Side-chain replacements in a nanobody against a plasmid stabilization protein

The target is a plasmid stabilization system protein from Gammaproteobacteria, or possibly one domain of it. The site is mostly helical, with a short strand and loop at one edge, and it mixes hydrophobic and charged side chains.

Target sequence: MRFEYSFAFRDQLHDRFYYLARHIGQIATQELLDSFIAGFEGRVNGHPESTPLCIEAADLGFTTYHDYVDPKLQLRAIYRFSESEGIVYPLLFLSTKQSIRQALIQYCLRQ

Starting nanobody, numbered sequentially along the chain: DVQLVESGGGLVQPGGSLRLSCAASESLFGFSAIAWYRQGPGEQRELVAVIRMGGITTYADSVKGRFTISRDNAKNMVYLLMSNLRPEDTAVYYCNRPHYTPWGQGTQVTVSS

Here is the predicted structure of the unmutated complex.
């Protein structure tokens, strides 16, 4: 299954990297974030609809968005799946403490 | 889905050099750590070198000073330049993202007099 990460996702991942690196160092941060991505892709590969629908996205009219959460790392990926293309589109990378609604609004305004 | 494809292996004499290539088709290439591993006959796969975001590298002690890992984000390529090769470096070489279980076919390196 193919993954195509949005610019917003990449920017958020990059920002999280440098924030964490100031506290735990770059090597540990890389390991942590690579582990999150591997877990996300492993869960979604072959079963892209196995995660809950994103309610905040549905409220904004995006009824096919999914919410992947790693409860140990307290990180999440908001993504959509295109069955016709066989492509997963990870749209937003967030902590579980961030507002999904605000992040979605900013994503839609800045595309 | 194979995300990384190894190439550039071959037969070389001891003391020779070889450059391995790792071609990526993955959109997080510039972020993810990429590592070279090798597996000799009857051996477990071992880590050889890692390149991380920001260009931070780590090498196995057995290759330090002889091997150089580098990354070209514009071409989505990672390279392993191997110098002063020894018979002990004979192995199948793999590139992968740490924590990923699917492995490519690898590329055979044979160092023989």
């Amino acid at each position: 299954m193919r993954f195509e990460y949005s610019f917003a996702f990449r920017d958020q991942l990059h920002d999280r990297f440098y924030y964490l690196a100031r506290h735990i160092g770059q090597i540990a941060t890389q390991e942590l974030l690579d582990s999150f991505i591997a877990g996300f892709e492993g869960r979604v590969n072959g079963h892209p609809e196995s995660t809950p629908l994103c309610i905040e996205a549905a409220d904004l009219g995006f009824t096919t968005y999914h919410d992947y959460v790693d409860p140990k790392l307290q990180l999440r990926a908001i993504y959509r799946f295109s069955e016709s293309e066989g492509i997963v589109y990870p749209l937003l990378f967030l902590s579980t403490k961030q507002s999904i609604r605000q992040a979605l609004i900013q994503y839609c305004l800045r595309q | 889905d194979v995300q990384l494809v190894e190439s550039g292996g071959g037969l070389v004499q001891p003391g020779g050099s070889l450059r391995l290539s790792c071609a990526a088709s993955e959109s997080l290439f510039g972020f993810s750590a990429i590592a070279w591993y090798r597996q000799g006959p009857g051996e477990q796969r071992e880590l050889v070198a890692v390149i991380r975001m920001g260009g931070i590298t780590t090498y196995a002690d057995s290759v330090k000073g002889r091997f150089t890992i580098s990354r070209d984000n514009a071409k989505n390529m990672v390279y392993l330049l191997m110098s002063n090769l020894r018979p002990e470096d004979t192995a199948v070489y793999y590139c992968n993202r740490p924590h990923y279980t699917p492995w490519g076919q690898g590329t055979q390196v044979t160092v023989s007099s």

All structures and binding effects here are computed rather than measured, and may be mistaken. Each variant is built on the reference, the best design so far, which at first is the starting nanobody.

We begin with F31R/M53F. In the binder, F31 of CDR1 rests against target L13, F17 and L33, and M53 of CDR2 against target H14 and F17. What follows for binding is a large predicted impairment. The variant cannot be placed reliably on the target. Burying arginine among hydrophobic residues may be costly, but either replacement could be responsible.

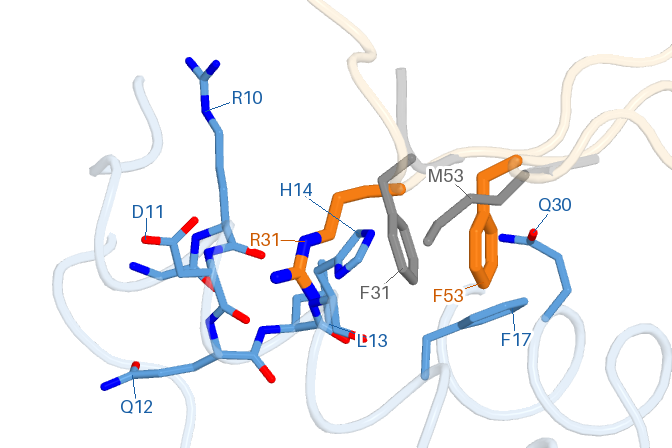
F31R/M53F overlaid on the reference pose near target L13, H14, F17 and Q30, with old side chains gray, new ones orange and target residues blue. Here and below, any dashes link polar atoms that lie close in one sampled model; a bond that most other predictions lack is treated as absent in the text.

S32D alters a CDR1 serine that grazes target Q30 and D34. Predicted binding trails far behind the reference, and no dependable pose emerges. The new carboxylate probably repels target D34 and nearby E31.

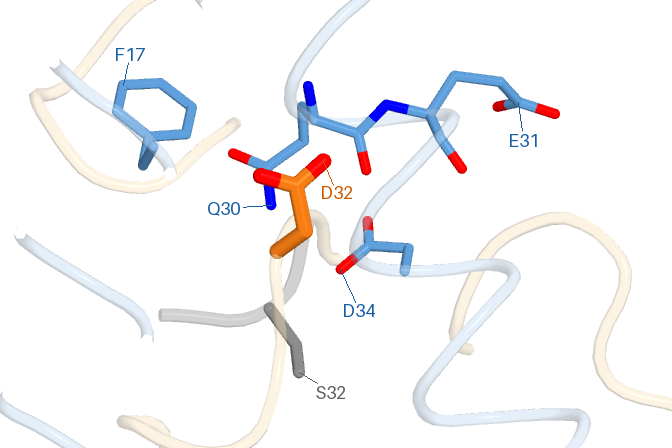
S32D overlaid on the reference pose beside target Q30, E31 and D34.

L28V/M53H/H99D spans all three CDRs. Binder L28 nestles among target Y5, R10, L13 and I37, while M53 meets target H14 and F17. Binder H99 hydrogen-bonds to target E31 and lies against D34 and S35. The combination is predicted to be strongly affinity-reducing. Its pose is uncertain, though a shorter side chain at 28 and an acid facing acids are both plausible costs.

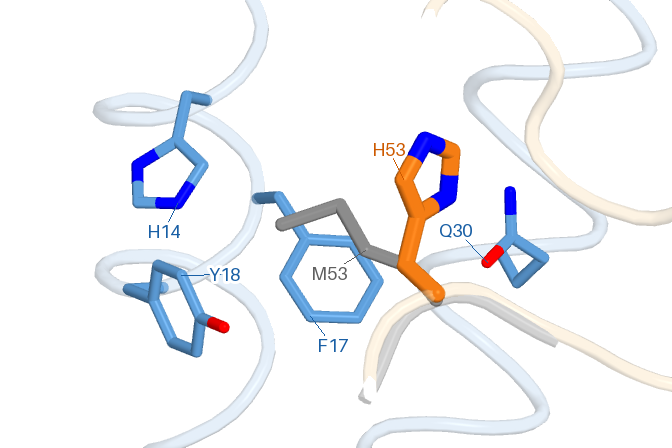
M53H overlaid on the reference pose near target H14, F17 and Y18.

The binder is next changed by L28I/Y100K, which alters that same leucine and a CDR3 tyrosine that contacts target A38 and hydrogen-bonds to E41. The expected result is much weaker binding, with no trustworthy pose. Isoleucine branches closer to the backbone than leucine and may fit poorly, although the lysine could also contribute.

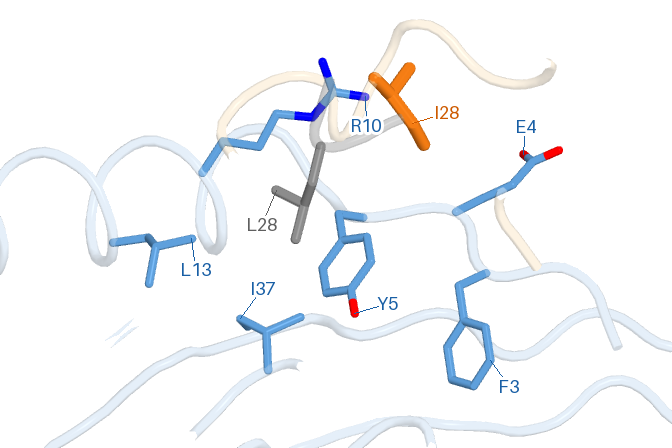
L28I overlaid on the reference pose among target Y5, R10, L13 and I37.

E26K/L28Y/S32Y reverses a binder charge close to target E41, and puts tyrosines in place of the leucine beside target L13 and the serine near target D34. Modelled binding falls far short of the reference. The binder shifts: Y32 reaches target I37 and hydrogen-bonds to E41, while K26 and Y28 find no stable partner. Binder S27 and H99 lose their hydrogen bonds to target Y5 and E31. The rings may be too bulky for the original fit.

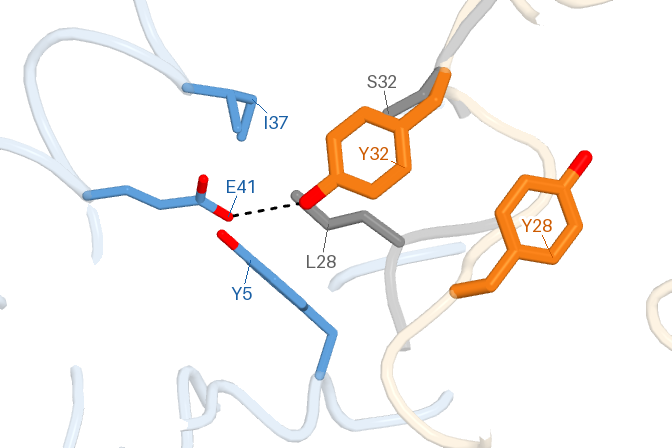
L28Y/S32Y near target Y5, I37 and E41, with the earlier binder overlaid on the variant's pose.

S27L/F31L replaces a serine that hydrogen-bonds to the backbone of target F3 and Y5, along with the ring lying against target L13, F17 and L33. The pair is computed to be sharply affinity-reducing. No reliable pose is found, so there are no new contacts to explain the loss.

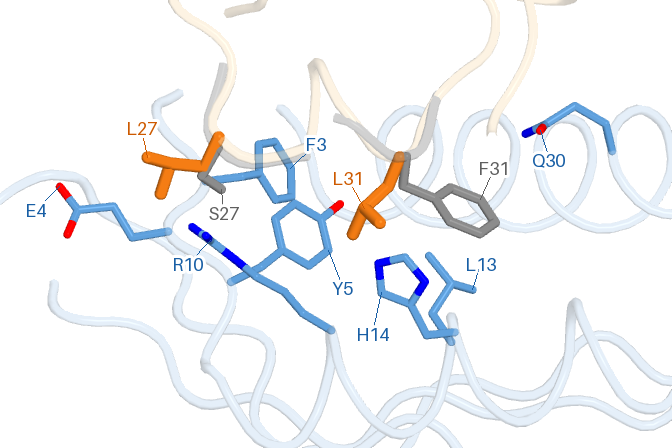
S27L/F31L with target F3, Y5, R10, L13 and H14.

G55D/P98R changes a CDR2 glycine and a CDR3 proline, neither of which touches the target consistently. What follows is a predicted enhancement of binding. Binder R98 forms a salt bridge with target E31, whereas D55 has no lasting partner. The bridge is a plausible explanation, but the two effects are not separated. Both replacements enter the reference.

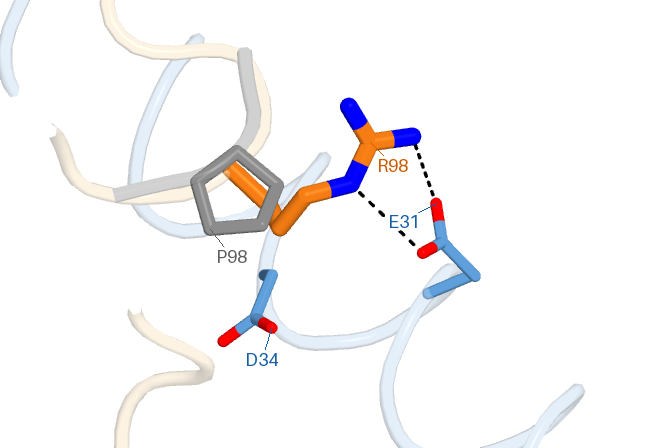
P98R beside target E31 and D34.

S32L returns to the serine that brushes target Q30 and D34. Predicted binding surpasses that of the reference, and the replacement is kept. Binder L32 settles against target D34 and I37, although binder S27 loses its bond to target Y5. Leucine probably fills spare room without bringing a negative charge to an acidic surface.

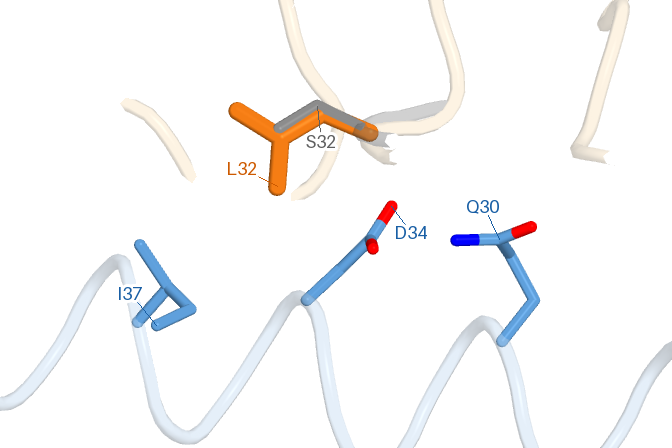
S32L with target Q30, D34 and I37.

M53R/T58D/H99G replaces the methionine that now covers target H14, F17 and Y18, a CDR2 threonine skimming target I27, and the histidine bonded to target E31. The set is predicted to be strongly affinity-reducing. Binder R53 hydrogen-bonds to target H14 and Y18, but D58 and G99 make little or no contact, and the R98 salt bridge disappears. The new hydrogen bonds apparently cannot offset losses such as those around target E31.

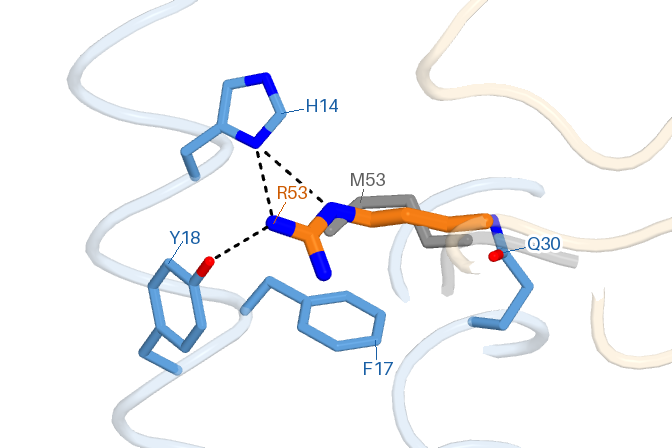
M53R with target H14, F17, Y18 and Q30.

The binder is then changed by S27I, removing the hydroxyl that bonds to the backbone of target F3. No net effect on binding is predicted, and the reference stands. The isoleucine makes no persistent contact, which suggests that this hydrogen bond is dispensable.

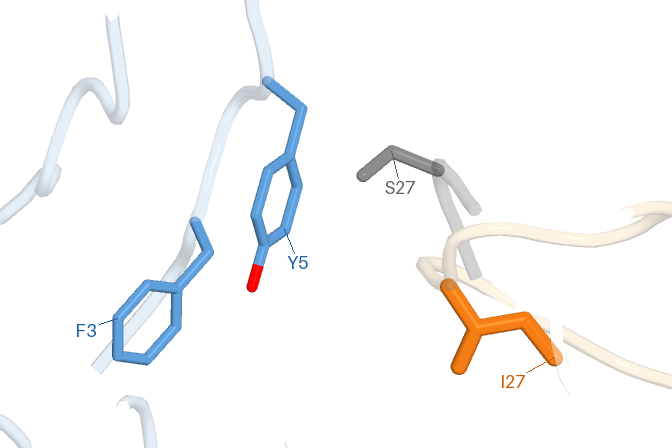
S27I near target F3 and Y5.

In A33S/Y100G, the old CDR1 alanine touches target Q30 and bonds through its backbone to target D34, while the tyrosine by now only grazes target E41. Computed binding resembles that of the reference, so neither replacement is kept. Binder S33 adds a side-chain hydrogen bond to target D34, and G100 has no regular contact. Both effects may be small, or they may cancel.

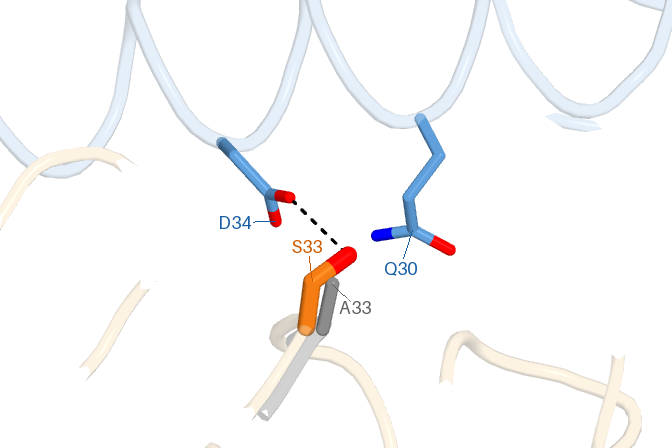
A33S beside target Q30 and D34.

L28V/R52P/R98Y shortens the leucine between target Y5 and I37 and removes two binder arginines: R52, lying along target I27 and Q30, and R98, paired with target E31. The prediction marks it as severely affinity-reducing, with no settled pose. Lost packing, a lost charge pair and proline's constraint on CDR2 could each play a part.

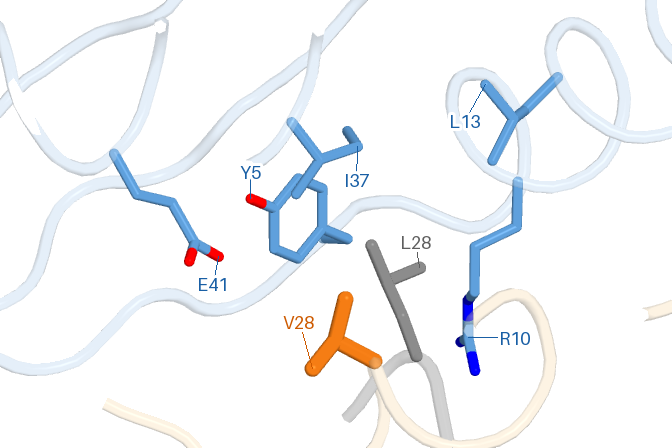
L28V among target Y5, R10, L13 and I37.

F31L/H99G changes the phenylalanine touching target L13, H14, F17 and L33, and the histidine touching target E31, D34 and S35. Binding is expected to stay about the same, and the reference is unchanged. Binder L31 contacts target R10, L13 and H14 and keeps the backbone bond to target Q30, while G99 just reaches target A38. Binder L28, L32 and M53 each lose some packing, yet neither ring seems essential here.

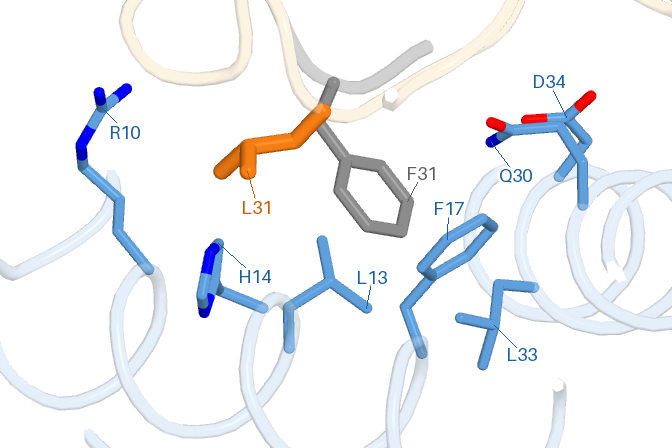
F31L with target R10, L13, H14, F17 and Q30.

L28D/I56L/R98P replaces the leucine amid target Y5, R10, L13 and I37, a CDR2 isoleucine against target I27, and the arginine bridging to target E31. Predicted binding lags far behind the reference. Binder D28 gains a salt bridge with target R10 but gives up the hydrophobic contacts, and L56 and P98 make only glancing ones. Binder F31 also loses target F17 and its bond to target Q30. A new charge pair seems a poor trade for that packing and the old bridge.

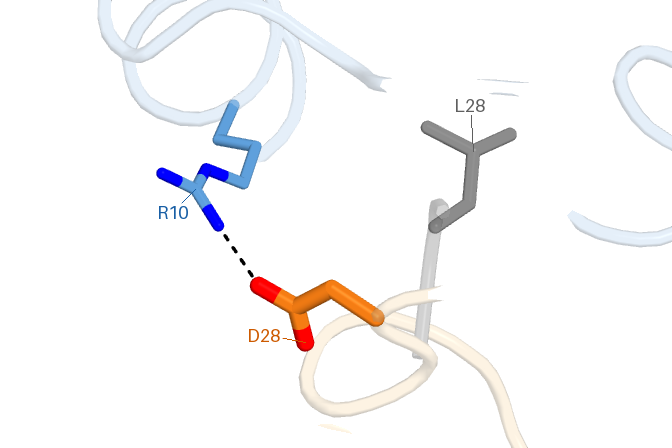
L28D beside target R10, with the earlier binder overlaid on the variant's pose.

F31L/L32I/A33S changes consecutive CDR1 residues: the phenylalanine against target L13 and F17, the leucine against target D34 and I37, and the alanine against target Q30. The set is predicted to be affinity-enhancing and becomes the reference. Binder L31 meets target R10 and L13, I32 makes only light contacts, and S33 adds a hydrogen bond to target D34. Binder S27 and H99 gain bonds to target Y5 and S35, while binder D1 loses its bond to target M1. F31L and A33S each appear earlier in neutral variants, so the gain may come from L32I or from the neighbors adjusting together.

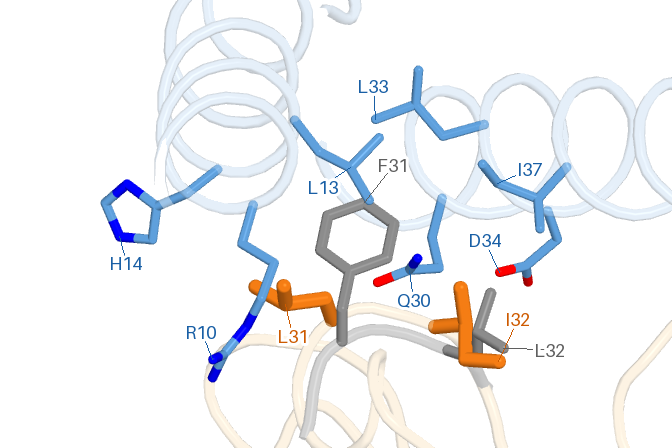
F31L/L32I with target R10, L13, Q30, D34 and I37.

The binder is changed by S27Q/L28Y, replacing the serine bonded to the backbone of target Y5 and the leucine touching target Y5, L13 and I37. A large impairment of binding is predicted. The backbone of binder Q27 bonds to target R10, and Y28 contacts target Y5 and hydrogen-bonds to E41, leaving L13 and I37. Binder L31 and H99 lose their bonds to target Q30 and S35. Tyrosine again may be too large for the leucine's place.

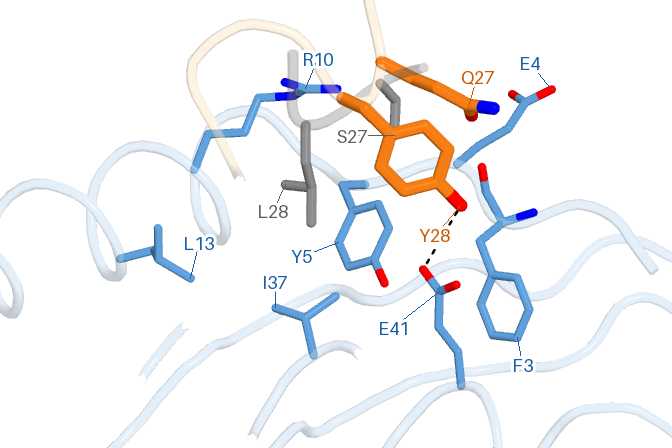
S27Q/L28Y with target Y5, R10, L13, I37 and E41.

The best design overall carries F31L/S32I/A33S/G55D/P98R. It is predicted to bind far better than the starting nanobody, and its interface is modelled with confidence.

Final sequence: DVQLVESGGGLVQPGGSLRLSCAASESLFGLISIAWYRQGPGEQRELVAVIRMGDITTYADSVKGRFTISRDNAKNMVYLLMSNLRPEDTAVYYCNRRHYTPWGQGTQVTVSS

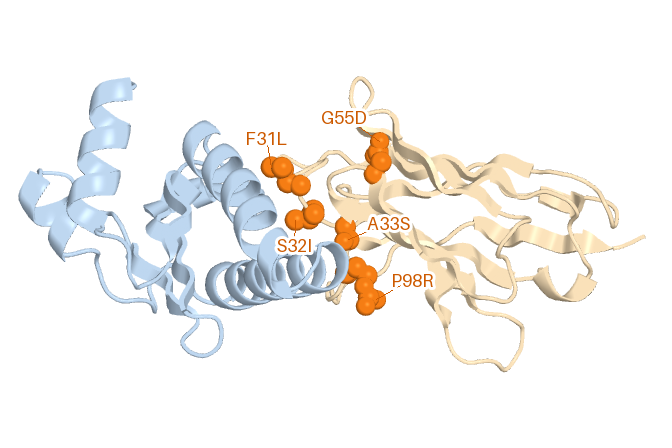
The whole final complex, with the target pale blue, the binder pale orange and side chains that differ from the start as orange spheres.

The predictions favor a binder with hydrophobic side chains facing target Y5, L13, F17 and I37. That means leucine at 28, leucine or phenylalanine at 31, leucine or isoleucine at 32, and methionine at 53. Toward the target's acids they favor positive charges and hydrogen-bond donors: binder R98 and H99 at target E31, binder S33 at target D34, and binder R97, which is never varied, at target E41. Binder R52 and I56 cover the area around target Q26, I27 and Q30. Binder positions 27, 99 and 100 tolerate change in some settings.

The predictions argue against aspartate at binder position 32 and, less directly, against giving up R98. They also discourage replacing binder L28 or M53, since every variant that does so fares far worse, although each carries other replacements too.